# Minibinder mutations against a Chloroflexota deazaflavin-dependent oxidoreductase

Target, a nitroreductase family deazaflavin-dependent oxidoreductase from a Chloroflexota bacterium: MANSVAPTRAHDRRAPIARVFGPLARLFNPLAVRLAGSRYVPLWAIIRHRGRRSGRLYATPVAIAHTADALIVPLPFGADADWCRNVLAAGGCVVRWMGSEHQMIEPEIIEDSALPAFAAWERSALSALGIRRFLRVRFAPSSLPTL

Starting binder, 94 residues in four helices: DEKLVRAFLWFFMLLFQKYQNGNDDDDLDALFAALEAMEKVIESVPGFNEEKFVKALKKLVGDDVDAKKFFKSFKKALKALKKYKKEEEEEEEE

Folding the sequences together gives this model.
Amino acid sequence: MANSVAPTRAHDRRAPIARVFGPLARLFNPLAVRLAGSRYVPLWAIIRHRGRRSGRLYATPVAIAHTADALIVPLPFGADADWCRNVLAAGGCVVRWMGSEHQMIEPEIIEDSALPAFAAWERSALSALGIRRFLRVRFAPSSLPTL
Amino acid sequence: DEKLVRAFLWFFMLLFQKYQNGNDDDDLDALFAALEAMEKVIESVPGFNEEKFVKALKKLVGDDVDAKKFFKSFKKALKALKKYKKEEEEEEEE
């Protein structure tokens, strides 16, 4: 039971907040599932990725910005998130965005060079949240090479 | 306004990614910062009308999601975090 002592302070501080955020998270999940990747919310996408060990397919909703040839995905917890590591290991992913499925290639972790893709208010939000790293994925050419 | 609703949803997605994937202390501070930033954005909108905002949110999310309850729960979260931060400041001052 010694390993439960460190969370005791966090547990006490989080108990009132968990009572409020649990219900909020449950209300948000169906909203995210319904809207992510749809034409109605162009600032969200669904990343489909394959587990590095399990081989299973997963779908992860994310906030995004876009450029002419890429989607830019903020990384609130850096590149260590499982979905991000899966995309990097696979060298790409399929993304649902604006109601369509897109093959994405050349995943790359970028930092300040991502900022021009975001509006000023988005950059302020990213700064407030301490988000400095981004995943860029490029759209595959509209006609894939077949050979 | 649909632009304001879309901005709110974008910010909220980042908030939940932070909440779901962080550690206890870093998550709490980030959650405070995000909720305060969202509140400041909402307060900076001249003539903000909660009923119009909830109506626009409902239009985007559809009838399957209770937009009014969602926004009410968001306001409860803000109130709970402000109360928690005030209590923490009082303990530190003493």
């Amino acid at each position: 039971m010694a390993n439960s002592v460190a969370p005791t302070r966090a547990h006490d501080r989080r108990a009132p907040i968990a009572r409020v955020f649990g219900p909020l998270a449950r209300l948000f999940n169906p909203l995210a599932v319904r809207l992510a990747g749809s034409r109605y919310v162009p600032l969200w996408a669904i990343i489909r990725h394959r587990g590095r060990r399990s081989g299973r397919l997963y779908a992860t909703p994310v906030a995004i910005a876009h450029t002419a040839d890429a989607l830019i995905v903020p990384l609130p917890f850096g590149a260590d998130a499982d979905w991000c590591r899966n995309v990097l290991a696979a060298g790409g992913c399929v993304v649902r965005w604006m109601g369509s499925e897109h093959q994405m290639i050349e995943p790359e972790i970028i930092e300040d060079s991502a900022l021009p893709a975001f509006a000023a208010w988005e950059r302020s939000a990213l700064s407030a949240l301490g988000i400095r790293r981004f995943l860029r994925v490029r759209f595959a050419p509209s006609s894939l090479p077949t050979l | 306004d649909e632009k304001l609703v879309r901005a709110f949803l974008w910010f909220f997605m980042l908030l939940f990614q932070k909440y779901q994937n962080g550690n206890d202390d870093d998550d709490l501070d980030a959650l405070f910062a995000a909720l305060e930033a969202m509140e400041k954005v909402i307060e900076s909108v001249p003539g903000f009308n909660e009923e119009k905002f909830v109506k626009a949110l409902k239009k985007l999310v559809g009838d399957d999601v209770d937009a009014k309850k969602f926004f009410k729960s968001f306001k409860k979260a803000l109130k709970a975090l402000k109360k928690y931060k005030k209590e923490e400041e009082e303990e530190e001052e003493e």

The site is largely hydrophobic. It spans the target's helical stretches from R13 to L35 and W121 to L129, strand residues including W44 and P61 to A63, and a loop carrying P76 and F77.

All structures and interface effects here are computational predictions, not measurements. Each trial mutates the parent, meaning the best design so far.

## Trial 1: M13Y, L31E, L60I

Binder M13, in helix 1, packs against target F28, W44 and P61 to A63. Binder L31, in helix 2, touches target F21, while L60, in helix 3, grazes target L35 and Y40. With these mutations, the predicted association deteriorates. No reliable pose emerges. A bulky tyrosine or a charge beside an aromatic ring could be responsible, but the effects cannot be separated.

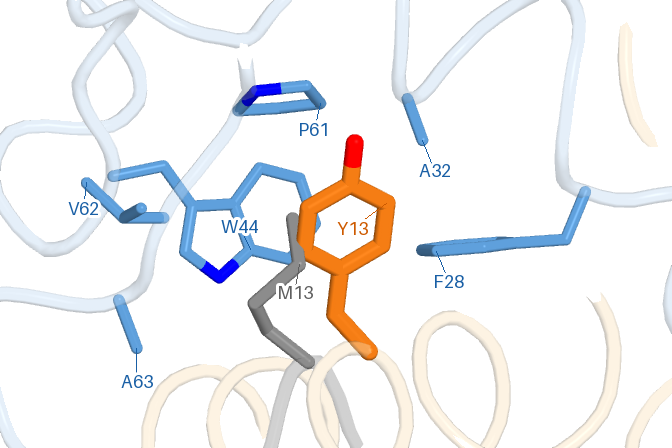
M13Y among target F28, W44 and P61 to A63, with the old side chain gray, the new one orange and target residues blue. Dashes in these pictures mark polar contacts in a single prediction; some don't hold up in repeat predictions, and the text doesn't count them.

## Trial 2: L9I

Binder L9, in helix 1, rests on target L31 and W44, and its backbone hydrogen-bonds to W44. Due to L9I, the modelled interaction is undermined. The binder's placement becomes uncertain. Isoleucine branches closer to the backbone, which may suit this spot less well.

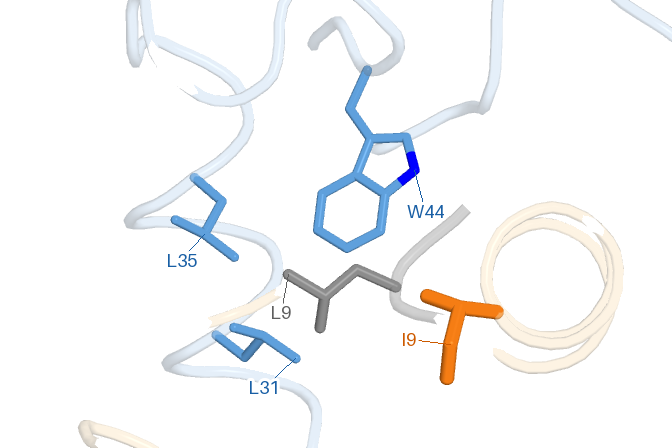
L9I beside target L31, L35 and W44.

## Trial 3: L14F

Binder L14, in helix 1, sits among target A63, P74 and L129. With L14F in place, the target is predicted to be engaged worse than by the parent. The complex has no trustworthy arrangement, possibly because the rigid ring is too large for this recess.

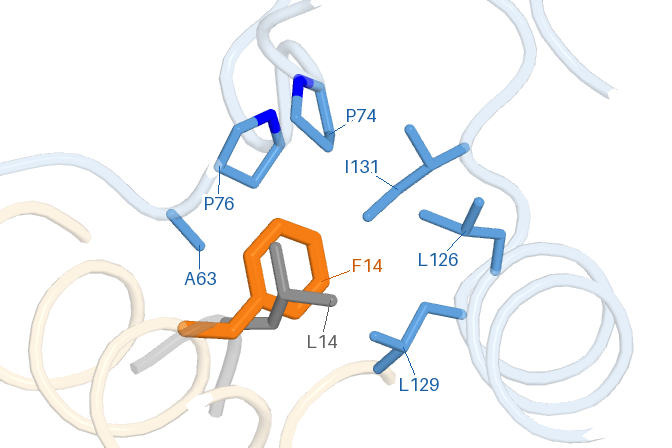
L14F among target A63, P74, P76 and L129.

## Trial 4: F11L

Binder F11, in helix 1, lies against target A125. In the F11L variant, the binder's computed hold is about unchanged, and the parent stays. Leucine only brushes target W121 and A125. Binder L15 and K76 pick up target F21 and V20, respectively, while binder A34 loses target L129. The ring appears dispensable.

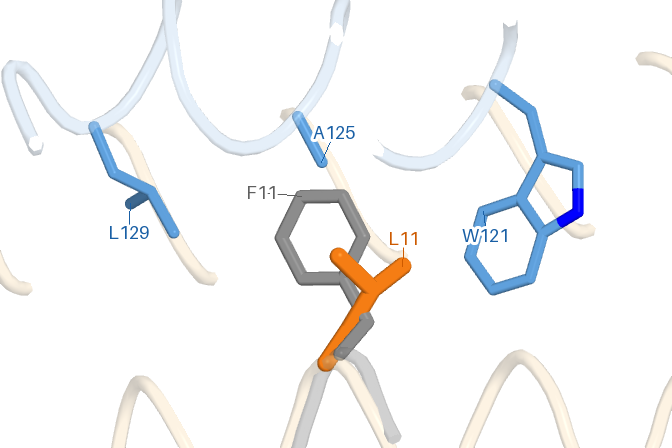
L11 in place of F11, near target W121, A125 and L129.

## Trial 5: F74N

Binder F74, in helix 4, touches target L24. The predicted effect of F74N on engagement is roughly neutral, and the parent is kept. The variant lacks a dependable pose, however, so this is weak evidence that a polar residue is tolerated here.

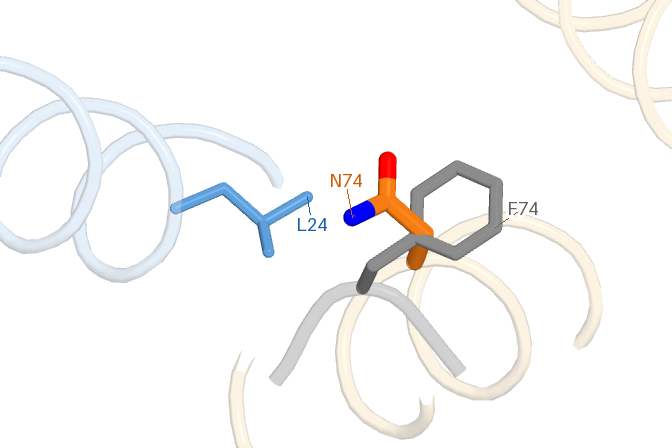
F74N next to target L24.

## Trial 6: M13Q

Binder M13 makes nonpolar contacts with target F28, W44 and P61 to A63. In predicted binding, the M13Q variant is improved, and it becomes the parent. Glutamine still packs against target W44 and P61 to A63, and it hydrogen-bonds to W44 and the P61 backbone. Binder L9 loses its bond to W44, while binder F11, L28 and L60 gain packing. The amide probably helps by finding polar partners within a hydrophobic pocket, at a length similar to methionine's.

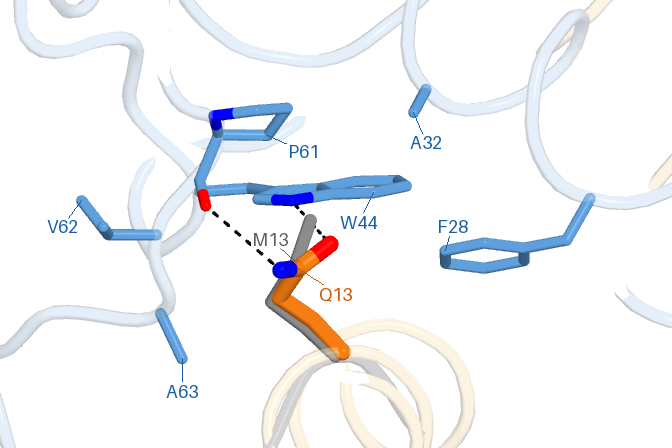
M13Q among target F28, W44 and P61 to A63.

## Trial 7: N23E

Binder N23, in the loop after helix 1, hydrogen-bonds through its backbone to target R14. With N23E, the association seems to deteriorate in the model. No clear pose is found, despite the acid added near an arginine. Asparagine may support a turn shape that glutamate adopts less readily.

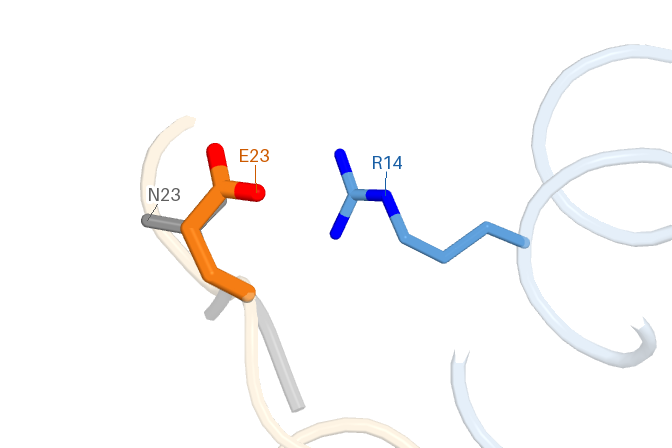
N23E near target R14.

## Trial 8: K18E, Y19H, L57Q

In helix 1, binder K18 hydrogen-bonds to the target's P76 backbone and touches F77, while Y19 covers target I17, A18 and F21. Binder L57, in helix 3, skims target L31. Due to these mutations, the computed interaction is undermined. The docking is uncertain. Glutamate cannot donate lysine's hydrogen bond, and the other replacements are more polar, but no single cause is isolated.

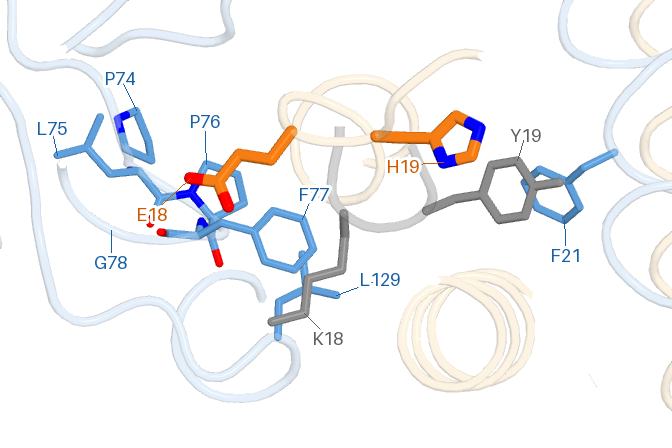
K18E and Y19H overlaid on the parent's pose, with target F21, P76, F77 and L129.

## Trial 9: V61I

Binder V61, in helix 3, packs against target L31 and L35, and its backbone hydrogen-bonds to target R34. With V61I in place, predicted engagement is worse than the parent's. The model settles on no convincing complex. The fit may be too snug for an extra carbon.

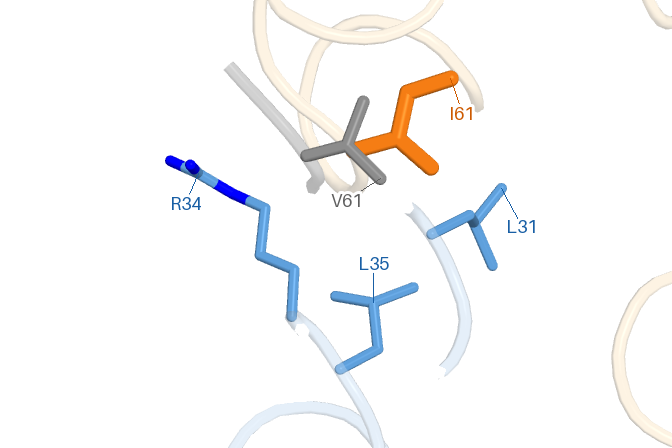
V61I beside target L31, R34 and L35.

## Trial 10: D25F

Binder D25, in helix 2, has only marginal contact with target R13 in this parent. In the D25F variant, the binder's hold is expected to be weaker. Its position is unresolved, and so faint a contact explains little. Losing a negative charge near the target's arginines may matter.

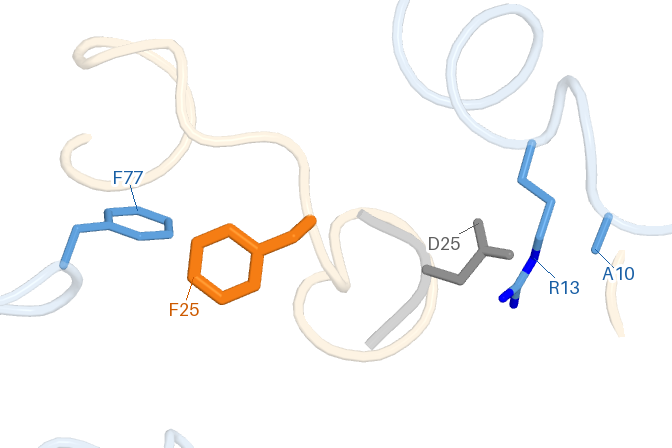
D25F overlaid on the parent's pose, near target A10, R13 and F77.

## Trial 11: N21F

Binder N21, at the end of helix 1, leans on target F77. Modelled engagement with N21F is comparable to that of the parent, which is retained. Phenylalanine also meets F77. Binder K18 and A30 gain contact with target L129 as F11 loses it, and binder F74 regains target L24. Pairing the rings apparently adds little.

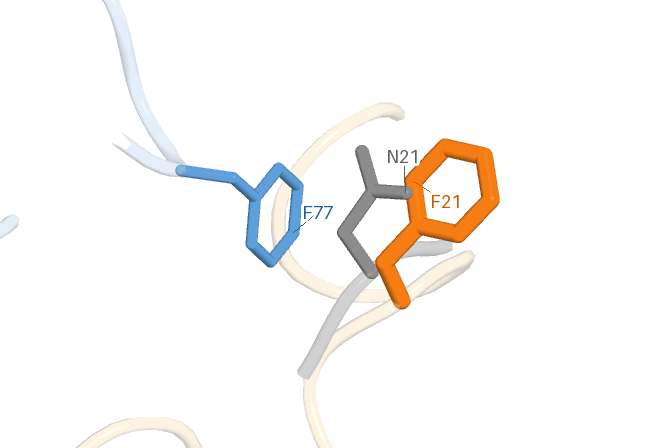
N21F next to target F77.

## Trial 12: V65Y

Binder V65, in the loop between helices 3 and 4, touches target P30 and L31. The V65Y variant is greatly improved in predicted binding and becomes the parent. Tyrosine keeps that packing and hydrogen-bonds to the backbone of target L27. Binder F16 and V61 also gain packing with target N29 and R34, respectively. The likely advantage is a broad ring that covers the target helix while its hydroxyl reaches the backbone.

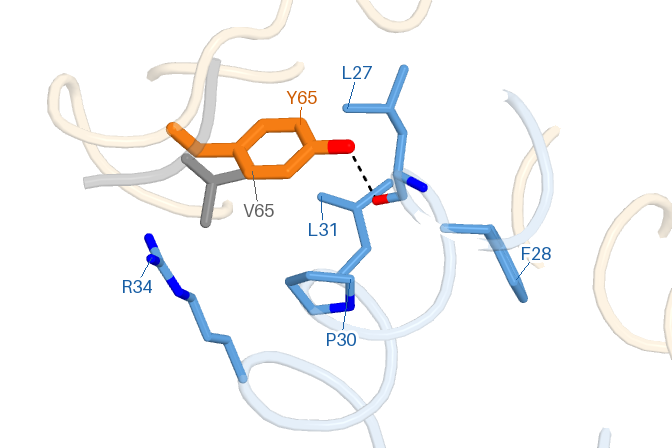
V65Y beside target L27, P30, L31 and R34.

## Trial 13: D25T, A34Y, L57E

In this parent, binder D25 forms a salt bridge with target R14. Binder A34, in helix 2, touches target L129, and binder L57 touches target L31. With these mutations, the predicted association deteriorates. Threonine only grazes R14, while tyrosine and glutamate keep the old partners. Binder Q17 gains a hydrogen bond to the target's A63 backbone, and binder L14 loses target I131. The missing acid at position 25 would fit trial 10, though either other mutation could contribute.

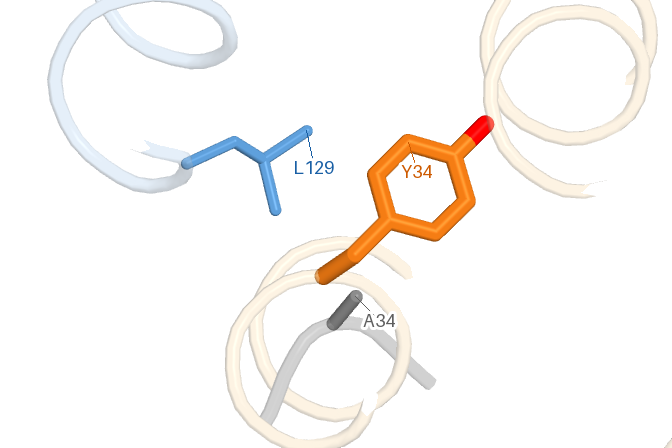
A34Y next to target L129.

## Trial 14: F16L, A30I, L31V

Binder F16, in helix 1, contacts target A25, F28 and N29. In helix 2, binder A30 has no persistent partner, and L31 touches target I17 and F21. Due to these mutations, the modelled interaction is reinforced, and all three pass into the new parent.

Binder L16 packs against target F21, A25 and F28, and I30 reaches target L129, while V31 makes no lasting contact. Binder L14 gains target P76, K18 bonds to the target's L129 backbone, and the G22 backbone bonds to target R14. Binder Q13 loses target A63. Redistributing hydrophobic bulk may seat the helices better, but no mutation can be credited alone.

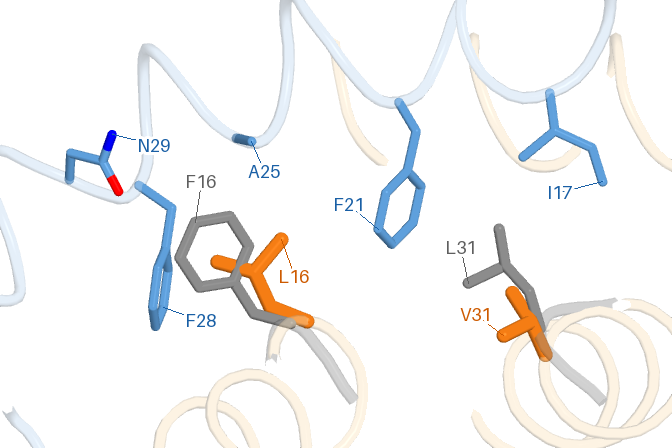
F16L and L31V near target I17, F21, A25, F28 and N29.

## Trial 15: Q13L

Binder Q13 hydrogen-bonds to target W44 and packs against it, F28, P61 and V62. With Q13L in place, the target is predicted to be engaged worse than by the parent. Leucine contacts target F28, W44, V62 and A63 but cannot make the side-chain hydrogen bond. Binder W10 gains a bond to the target's L43 backbone, and binder R6 loses target V41. As in trial 6, the amide appears to offer more than nonpolar packing alone.

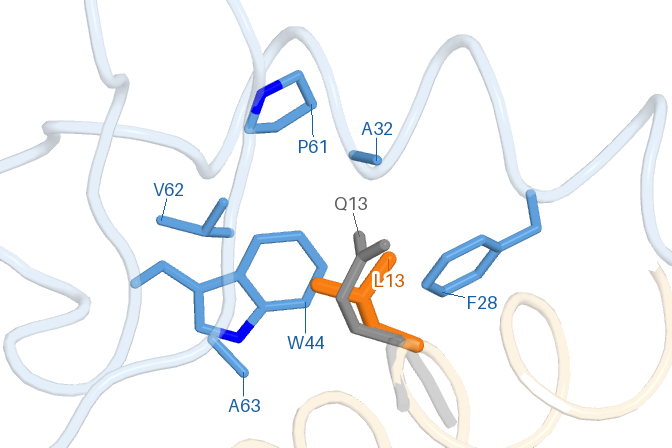
Q13L among target F28, W44 and P61 to A63.

## Trial 16: G22E

Binder G22, just after helix 1, hydrogen-bonds through its backbone to target R14. In the G22E variant, the binder's computed hold is weaker, so the parent stands. Glutamate merely skirts target P76 and F77, and the R14 bond disappears. Binder Q13 trades target F28 for A63, L14 loses target P76, and K18 loses its bond to target L129. Glycine probably permits a turn that positions the end of helix 1.

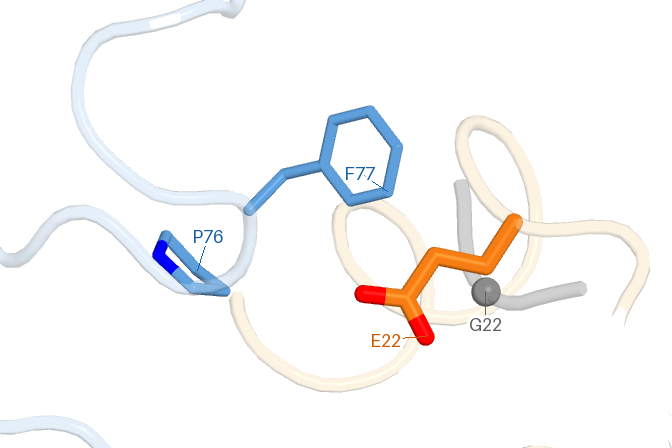
G22E near target P76 and F77.

## Final design

The best design comes from trial 14 and carries M13Q, F16L, A30I, L31V and V65Y. It is predicted to bind far better than the starting binder, with a confidently modelled interface.

Final sequence: DEKLVRAFLWFFQLLLQKYQNGNDDDDLDIVFAALEAMEKVIESVPGFNEEKFVKALKKLVGDDYDAKKFFKSFKKALKALKKYKKEEEEEEEE

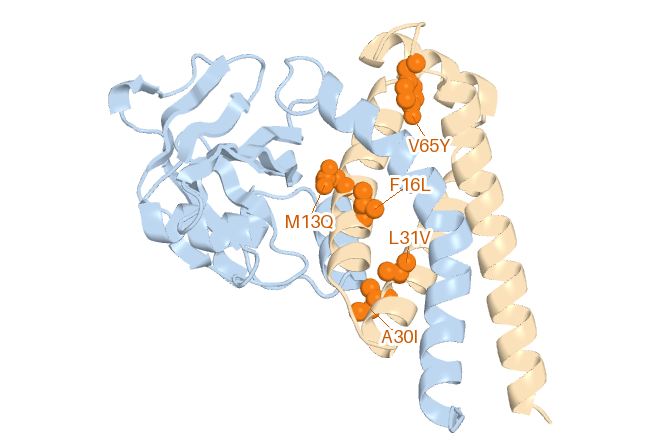
The final complex, with the target pale blue, the binder pale orange and side chains that differ from the start as orange spheres.

## What the target wants

The predictions favor hydrophobic packing along binder helix 1, supported by well-placed hydrogen bonds. Binder W10, never mutated, lies among target L43, A63, F118, W121, E122 and L126, while binder F12 and L16 cover target F21 and F28. Glutamine is preferred at binder position 13, where it bonds to target W44. Tyrosine at 65, reaching the target's L27 backbone, gives the largest predicted gain. The aliphatic set L16, I30 and V31 is favored as a group.

At the edges, the models support an acid at binder position 25 near target R13 and R14, and place binder K18 against target backbone carbonyls. Binder positions 11 and 21 tolerate the swaps tried.

The predictions disfavor isoleucine for binder L9 or V61, phenylalanine for L14 or D25, leucine for Q13, and glutamate in the G22–N23 turn.